# Designing a minibinder for Protein S100

The target is Protein S100 from Scophthalmus maximus.

Target sequence: MDQCTTSEIALFNAAKIFNEYAAKEGDSEHLSKNELKSLLKKEFPNLMQCSNDPAAIDQIMETLDQNQDKKVDFMEYSLMLITMTQVCKLVMDSCQKPNK

Starting binder: SSFKSVLREAIRALENGESLKSVGERLQREAKRVDATSYQRLMLIFFALVFLNIAAFAKGGEDSEEDVEFAKSMLEKRLNQ

Structure prediction before any mutation:
Amino acid sequence: MDQCTTSEIALFNAAKIFNEYAAKEGDSEHLSKNELKSLLKKEFPNLMQCSNDPAAIDQIMETLDQNQDKKVDFMEYSLMLITMTQVCKLVMDSCQKPNK
Amino acid sequence: SSFKSVLREAIRALENGESLKSVGERLQREAKRVDATSYQRLMLIFFALVFLNIAAFAKGGEDSEEDVEFAKSMLEKRLNQ
Repeated sequence: MDQCTTSEIALFNAAKIFNEYAAKEGDSEHLSKNELKSLLKKEFPNLMQCSNDPAAIDQIMETLDQNQDKKVDFMEYSLMLITMTQVCKLVMDSCQKPNK
Repeated sequence: SSFKSVLREAIRALENGESLKSVGERLQREAKRVDATSYQRLMLIFFALVFLNIAAFAKGGEDSEEDVEFAKSMLEKRLNQ
């Protein structure tokens, strides 16, 4: 779409990614633990590459699963994205002098 | 708050010479225990992942002063929000 702004593309892509991973197993409106793991490893590989420990993914899942149904809906996924965005902003703000 | 205590303790640990790896592991453990909102707990988990990534790519297995100051700055900026 040649009329979409960078911000609009970013928002549409965030929603599209959720839909793609949630559709892989039965309930297309939620991410299972396996779908969340796949999403994090495929879409955030640089963040996840040094944590092959399933404990980190378990912690993320347990934290996102606010209603304790062992699934993550779009609103809970959005909490993860907002949190990651704030961490990215803290990284940017803390990187006053680019390293090597 | 319990969340802010965790941040202050992590900053102190870095100032005392604890490695980024050790502090990252501390943040990950505290995310499980802390009395905090889901947002705050997720933030500790992601801080931990950032610190562990920096430590994994440290040349010679030793944290640079620049990386330690970067990590401290992240924690301090969040603490002051």

Every structure and binding outcome described here is a computational prediction, not a measurement.

## Design 1

Q: Binder Phe47, in helix 3, rests against target Leu90, and Gln81, at the binder's tail, hydrogen-bonds to target Gln86. What does F47Y+Q81N do?

A: It is predicted to be very harmful, and no reliable complex emerges. A hydroxyl may be unwelcome beside leucine, or the shorter asparagine may miss its partner. The starting binder remains the working design.

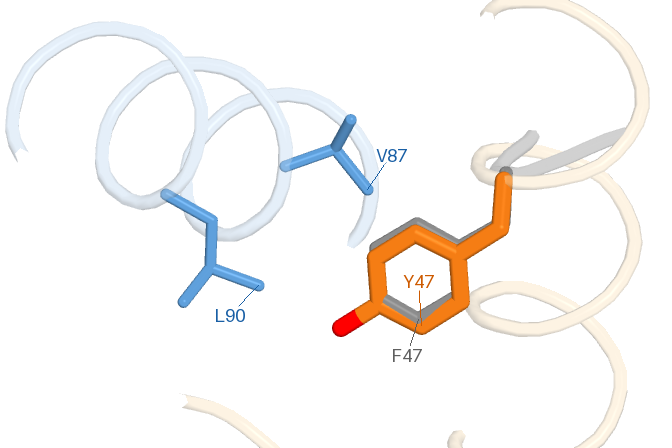
F47Y overlaid on the earlier pose near Val87 and Leu90, with the old side chain gray, the new one orange and target residues blue. Each close-up shows one of several predicted models, with close polar atoms joined by dashes; the text counts only contacts that most of the models share.

## Design 2

Q: Binder Gln28, in helix 2, hydrogen-bonds to target Gln59 through both backbone and side chain. How does Q28L fare?

A: Predicted affinity increases, and this becomes the working design. Leu28 keeps only the backbone bond, so the amide appears dispensable. Elsewhere, binder Met74 gains target Leu90 while binder Lys77 loses target Ser94. These shifts do not clearly explain the gain.

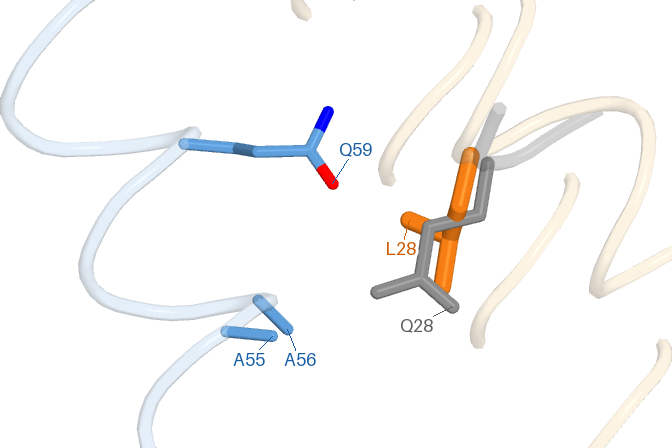
Q28L beside target Ala55, Ala56 and Gln59.

## Design 3

Q: Binder Lys32 (helix 2) lies against target Gln59, and Lys77 (helix 4) against target Asp93. What follows from K32V+K77E?

A: The pair is predicted to impair binding severely, leaving the pose uncertain, and is dropped. Glutamate could repel Asp93, while valine has less reach than lysine and suits helices less well. Either could be responsible.

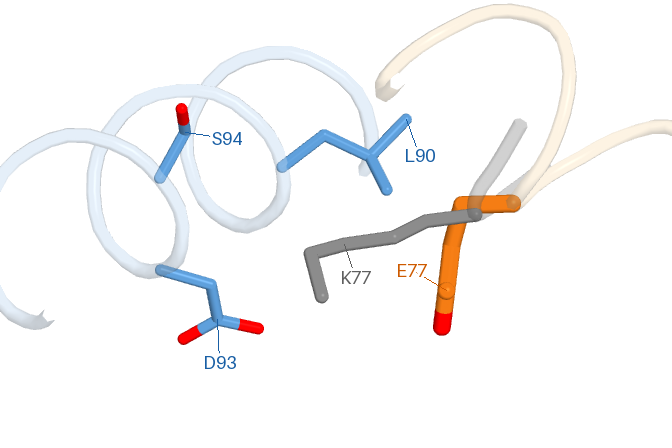
K77E with target Leu90, Asp93 and Ser94.

## Design 4

Q: Binder Leu28 bonds to target Gln59 through its backbone. Phe46, in helix 3, nestles among target Leu47, Ile60, Met80, Thr83 and Met84. What is the effect of L28M+F46W?

A: This design is predicted to bind far worse and is set aside. It has no dependable pose. Tryptophan may overfill a hydrophobic pocket that fits phenylalanine, though Met28 could contribute.

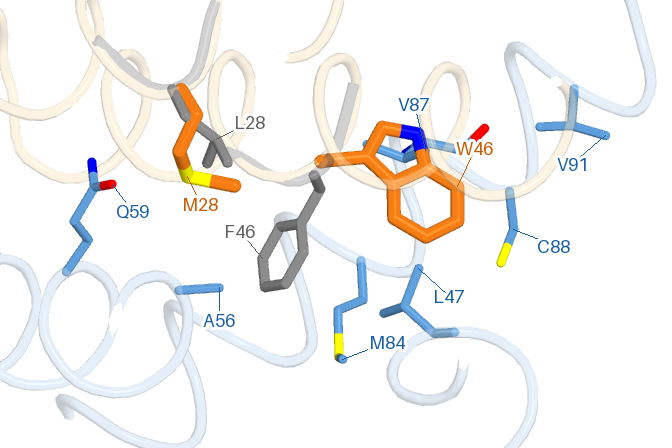
F46W and L28M overlaid on the earlier pose, with target residues including Leu47, Gln59, Met84 and Val87.

## Design 5

Q: Binder Arg41, in helix 3, only grazes target Thr63. What happens with R41G?

A: Predicted affinity decreases sharply, so Arg41 stays. The binder can no longer be placed with confidence, which so light a contact hardly explains. Trading a long, helix-friendly side chain for flexible glycine may destabilize the main binding helix.

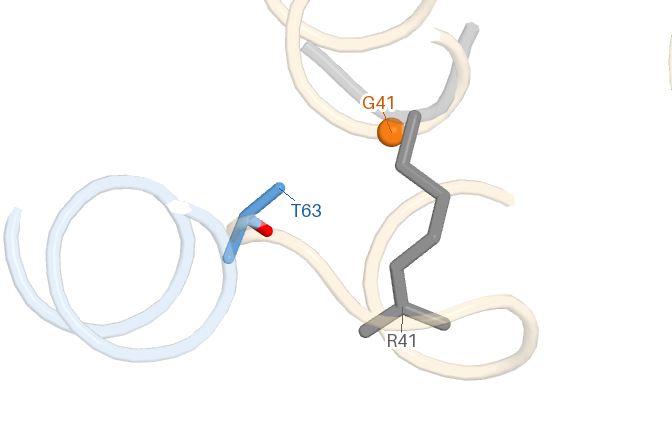
R41G overlaid on the earlier pose near target Thr63.

## Design 6

Q: Binder Glu69, in helix 4, brushes target Lys97. Does E69N change anything?

A: It is predicted to be harmless but no real help, and the working design is unchanged. Asn69 has no lasting contact with the target, suggesting that any charge attraction at this edge matters little.

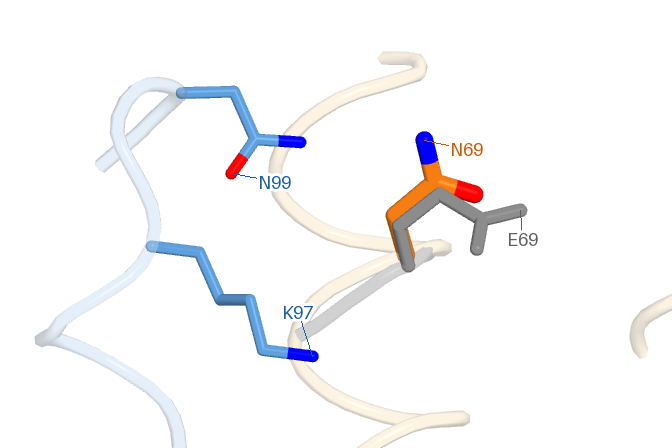
E69N near target Lys97 and Asn99.

## Design 7

Q: In binder helix 3, Arg41 skims target Thr63 and Leu49 leans on target Leu47. How does R41Q+L49M perform?

A: The combination is predicted to be very harmful and is rejected. No trustworthy pose results. Flexible methionine may fit Leu47 less snugly than leucine does, or the binder may depend on Arg41, as design 5 suggests.

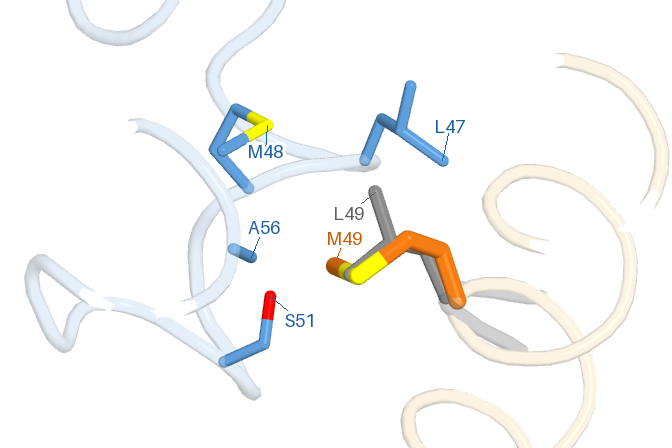
L49M overlaid on the earlier pose beside target Leu47, Met48, Ser51 and Ala56.

## Design 8

Q: Binder Phe46 fills the target pocket between Leu47, Ile60, Met80, Thr83 and Met84, while Arg78 (helix 4) just reaches target Leu90. What does F46V+R78V do?

A: It is predicted to impair binding greatly and is not kept. Val46 loses the pocket and touches only target Val87. Val78 meets target Leu90 and binder Phe47 gains Val87, but binder Met74 loses both Leu90 and its backbone bond to target Ser94. Valine is probably too small for the pocket, although the substitutions are not tested separately.

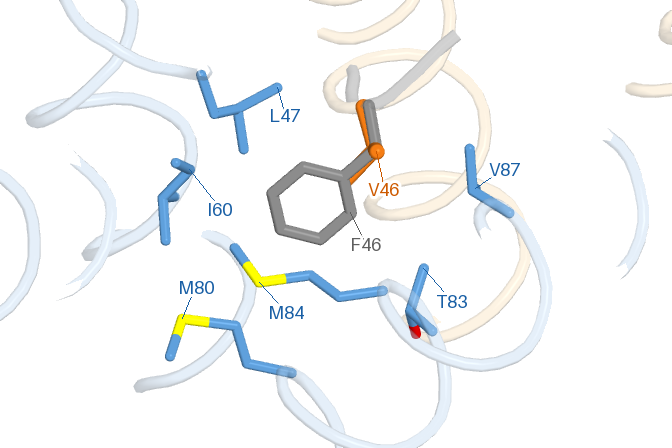
F46V among target Leu47, Ile60, Met80, Thr83, Met84 and Val87.

## Design 9

Q: Along binder helix 3, Ser38 hydrogen-bonds to target Gln66, Leu52 lightly touches target Cys50, and Ala56 sits against that cysteine. What comes of S38P+L52K+A56K?

A: Predicted affinity decreases steeply, and the working design stands. The complex is too uncertain to interpret. Proline removes a bonding hydroxyl and may distort the helix, while the lysines bring bulk and charge to an uncharged patch.

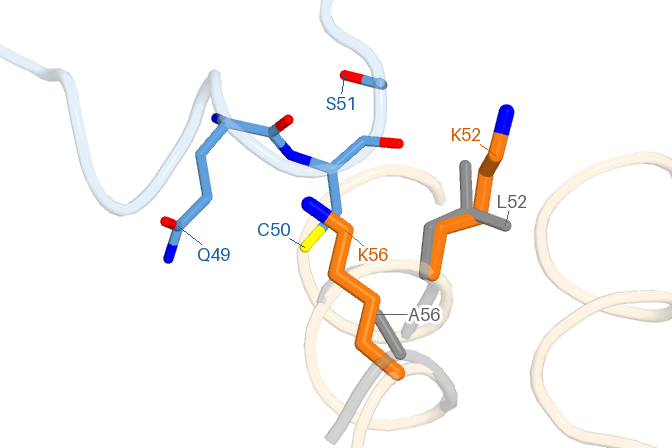
A56K and L52K overlaid on the earlier pose near target Gln49, Cys50 and Ser51.

## Design 10

Q: Binder Ala56 touches target Cys50, whereas Gln40 (helix 3) and Glu66 (helix 4) have no consistent target partner. How does Q40D+A56K+E66D fare?

A: It is predicted to bind much worse, with no credible pose, and is discarded. Lys56, shared with design 9, is a suspect, but aspartate is a poor helix former and could also be to blame.

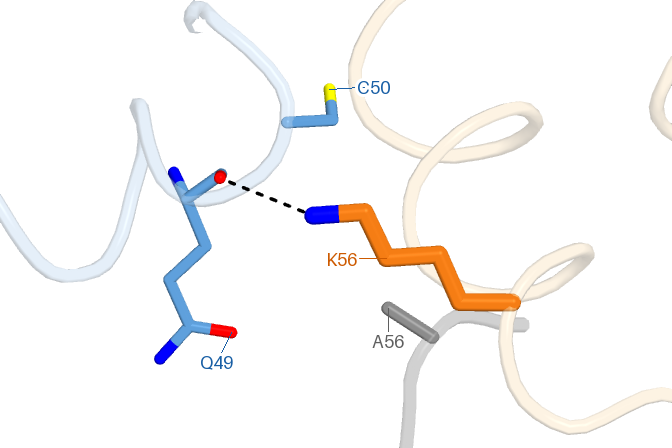
A56K beside target Gln49 and Cys50.

## Design 11

Q: In binder helix 3, Ser38 bonds to target Gln66 and Arg41 grazes target Thr63. Asn53 hydrogen-bonds to the backbone of target Asn46 and Leu47 and touches Cys50. What does S38A+R41Y+N53Q do?

A: The trio is predicted to be very harmful and is not carried forward. The binder's placement becomes unreliable. Glutamine may overshoot the backbone groups that asparagine reaches, but losing the Ser38 hydroxyl or Arg41 could matter as much.

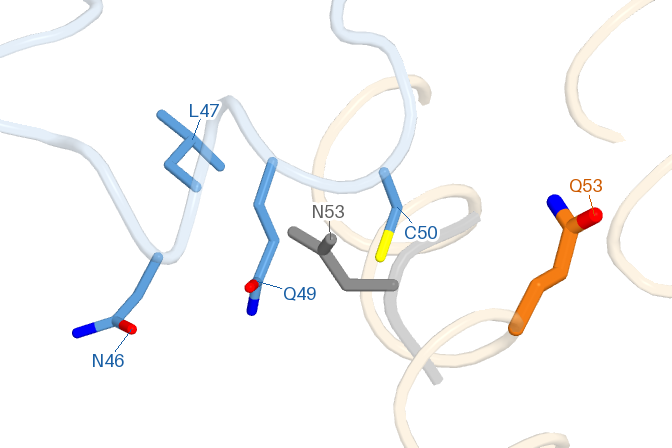
N53Q overlaid on the earlier pose with target Asn46, Leu47, Gln49 and Cys50.

## Design 12

Q: Binder Ser38 bonds to target Gln66, and Phe70, in helix 4, covers target Val91, Ser94 and Cys95. What is the effect of S38T+F70M?

A: The pair is predicted to improve binding and enters the working design. Thr38 keeps the Gln66 bond and adds contact with target Thr63 and Leu79, while Met70 retains Ser94 and Cys95. Binder Phe46 gains target Val87, and binder Ser73 settles against target Ser94. Threonine's extra methyl plausibly adds packing without sacrificing the hydroxyl, though Met70 may share the credit.

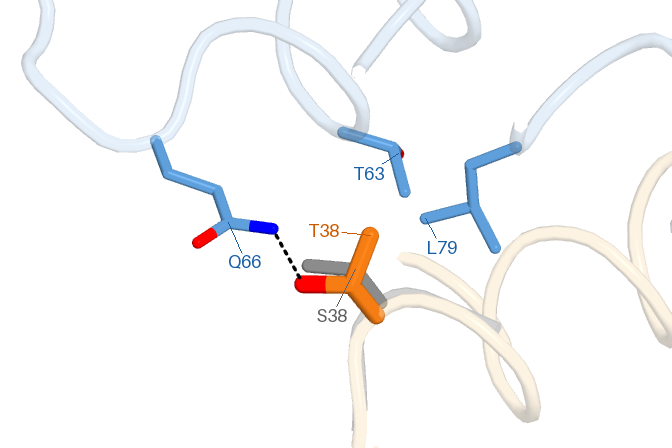
S38T with target Thr63, Gln66 and Leu79.

## Design 13

Q: Binder Tyr39 (helix 3) lies on target Leu79 and Thr83 and hydrogen-bonds to Gln86. In binder helix 4, Val68 has no regular target contact, and Ser73 touches and bonds to target Ser94. What follows from Y39S+V68I+S73R?

A: Predicted affinity increases, making this the working design. Ser39 only skims the tyrosine's former partners, Ile68 stays off the interface, and Arg73 lies against Ser94 and bonds to its backbone. Binder Gln81 loses its bond to target Gln86. Arginine's reach or relief of crowding at position 39 might help, but neither is isolated.

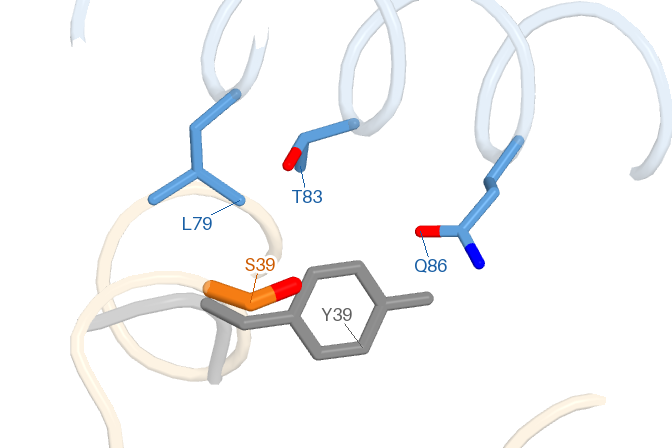
Y39S near target Leu79, Thr83 and Gln86.

## Design 14

Q: In binder helix 3, Ser39 lightly touches target Leu79, Thr83 and Gln86, and Phe57 rests on target Gln49 and Cys50. How does S39R+F57A perform?

A: It is predicted to bind about as well as the working design, which is retained. Arg39 meets Leu79, Ala57 has no persistent contact, and binder Val50 loses target Val91. The substitutions may each matter little, or they may cancel.

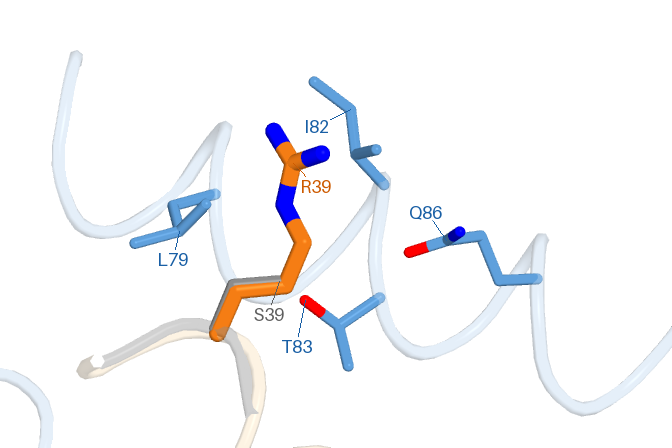
S39R with target Leu79, Ile82, Thr83 and Gln86.

## Design 15

Q: Binder Phe57 still rests on target Gln49 and Cys50. What does F57A do alone?

A: It is predicted to be helpful and joins the working design. Ala57 makes no stable target contact, and binder Leu42 loses target Leu79, so the contacts do not explain the gain. Alanine may steady the helix or spare a partly exposed ring. By comparison, Arg39 appears to offset this benefit in design 14.

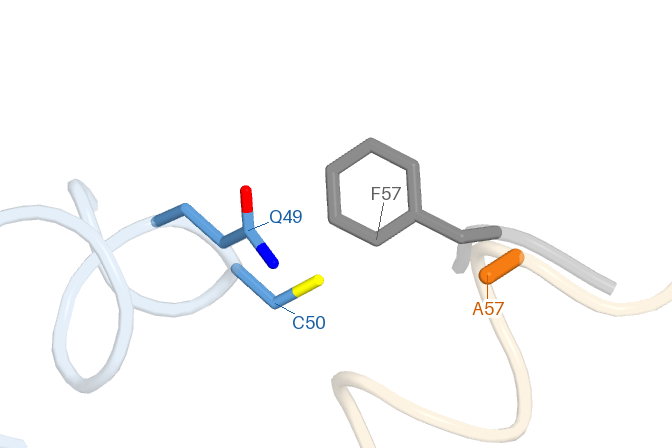
F57A beside target Gln49 and Cys50.

## Design 16

Q: Binder Thr38 touches target Thr63 and Leu79 and bonds to Gln66, while binder Glu66 brushes target Gln96 and Lys97. What happens with T38W+E66Y?

A: This design is predicted to bind worse and is not adopted. Trp38 lies against Gln66 and Leu79 but loses the hydrogen bond and Thr63, and Tyr66 rests on Lys97. Binder Leu42 trades target Leu64 for Ile60 and Met80, and binder Leu49 loses target Met48. The bulky tryptophan may displace helix 3, though Tyr66 could contribute.

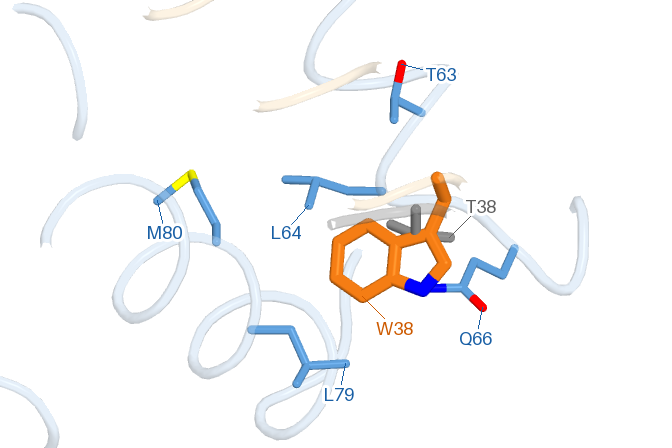
T38W among target Thr63, Leu64, Gln66, Leu79 and Met80.

## What this target wants from a binder

Design 15 is the best overall, carrying Q28L+S38T+Y39S+F57A+V68I+F70M+S73R. It has a confidently modelled interface and is predicted to bind far better than the starting binder.

Final binder: SSFKSVLREAIRALENGESLKSVGERLLREAKRVDATTSQRLMLIFFALVFLNIAAAAKGGEDSEEDIEMAKRMLEKRLNQ

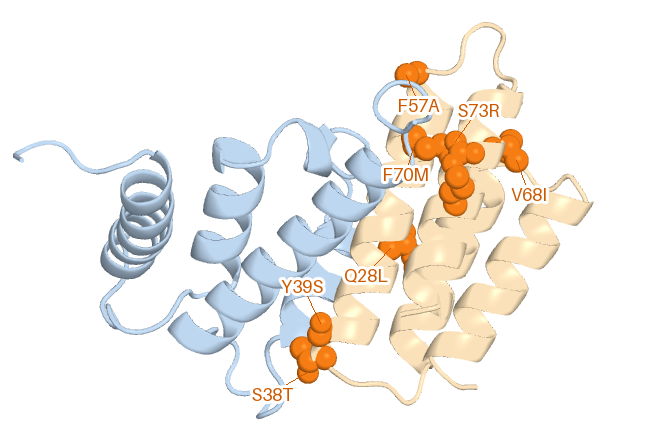
The final complex, with the target pale blue, the binder pale orange and side chains that differ from the start as orange spheres.

The predictions favor a hydrophobic face on binder helix 3. Phe46 occupies the target pocket of Leu47, Ile60, Met80, Thr83, Met84 and Val87, supported by binder Leu42, Met43, Ile45, Phe47, Leu49 and Val50. Compact polar side chains flank this core: Thr38 bonds to target Gln66, Ser39 to Thr83, and Asn53 to the backbone of Asn46, Leu47 and Cys50. Alanine is preferred to phenylalanine at binder position 57.

Long side chains suit binder helix 4, where Met70, Arg73, Met74 and Lys77 cover the target from Leu90 to Cys95. In helix 2, Leu28 and Lys32 meet target Gln59.

The predictions argue most directly against glycine in place of Arg41. Less certainly, since these appear only in combinations, they disfavor resizing Phe46, lengthening Asn53, removing the hydroxyl at position 38, or introducing lysine at 56 or glutamate at 77.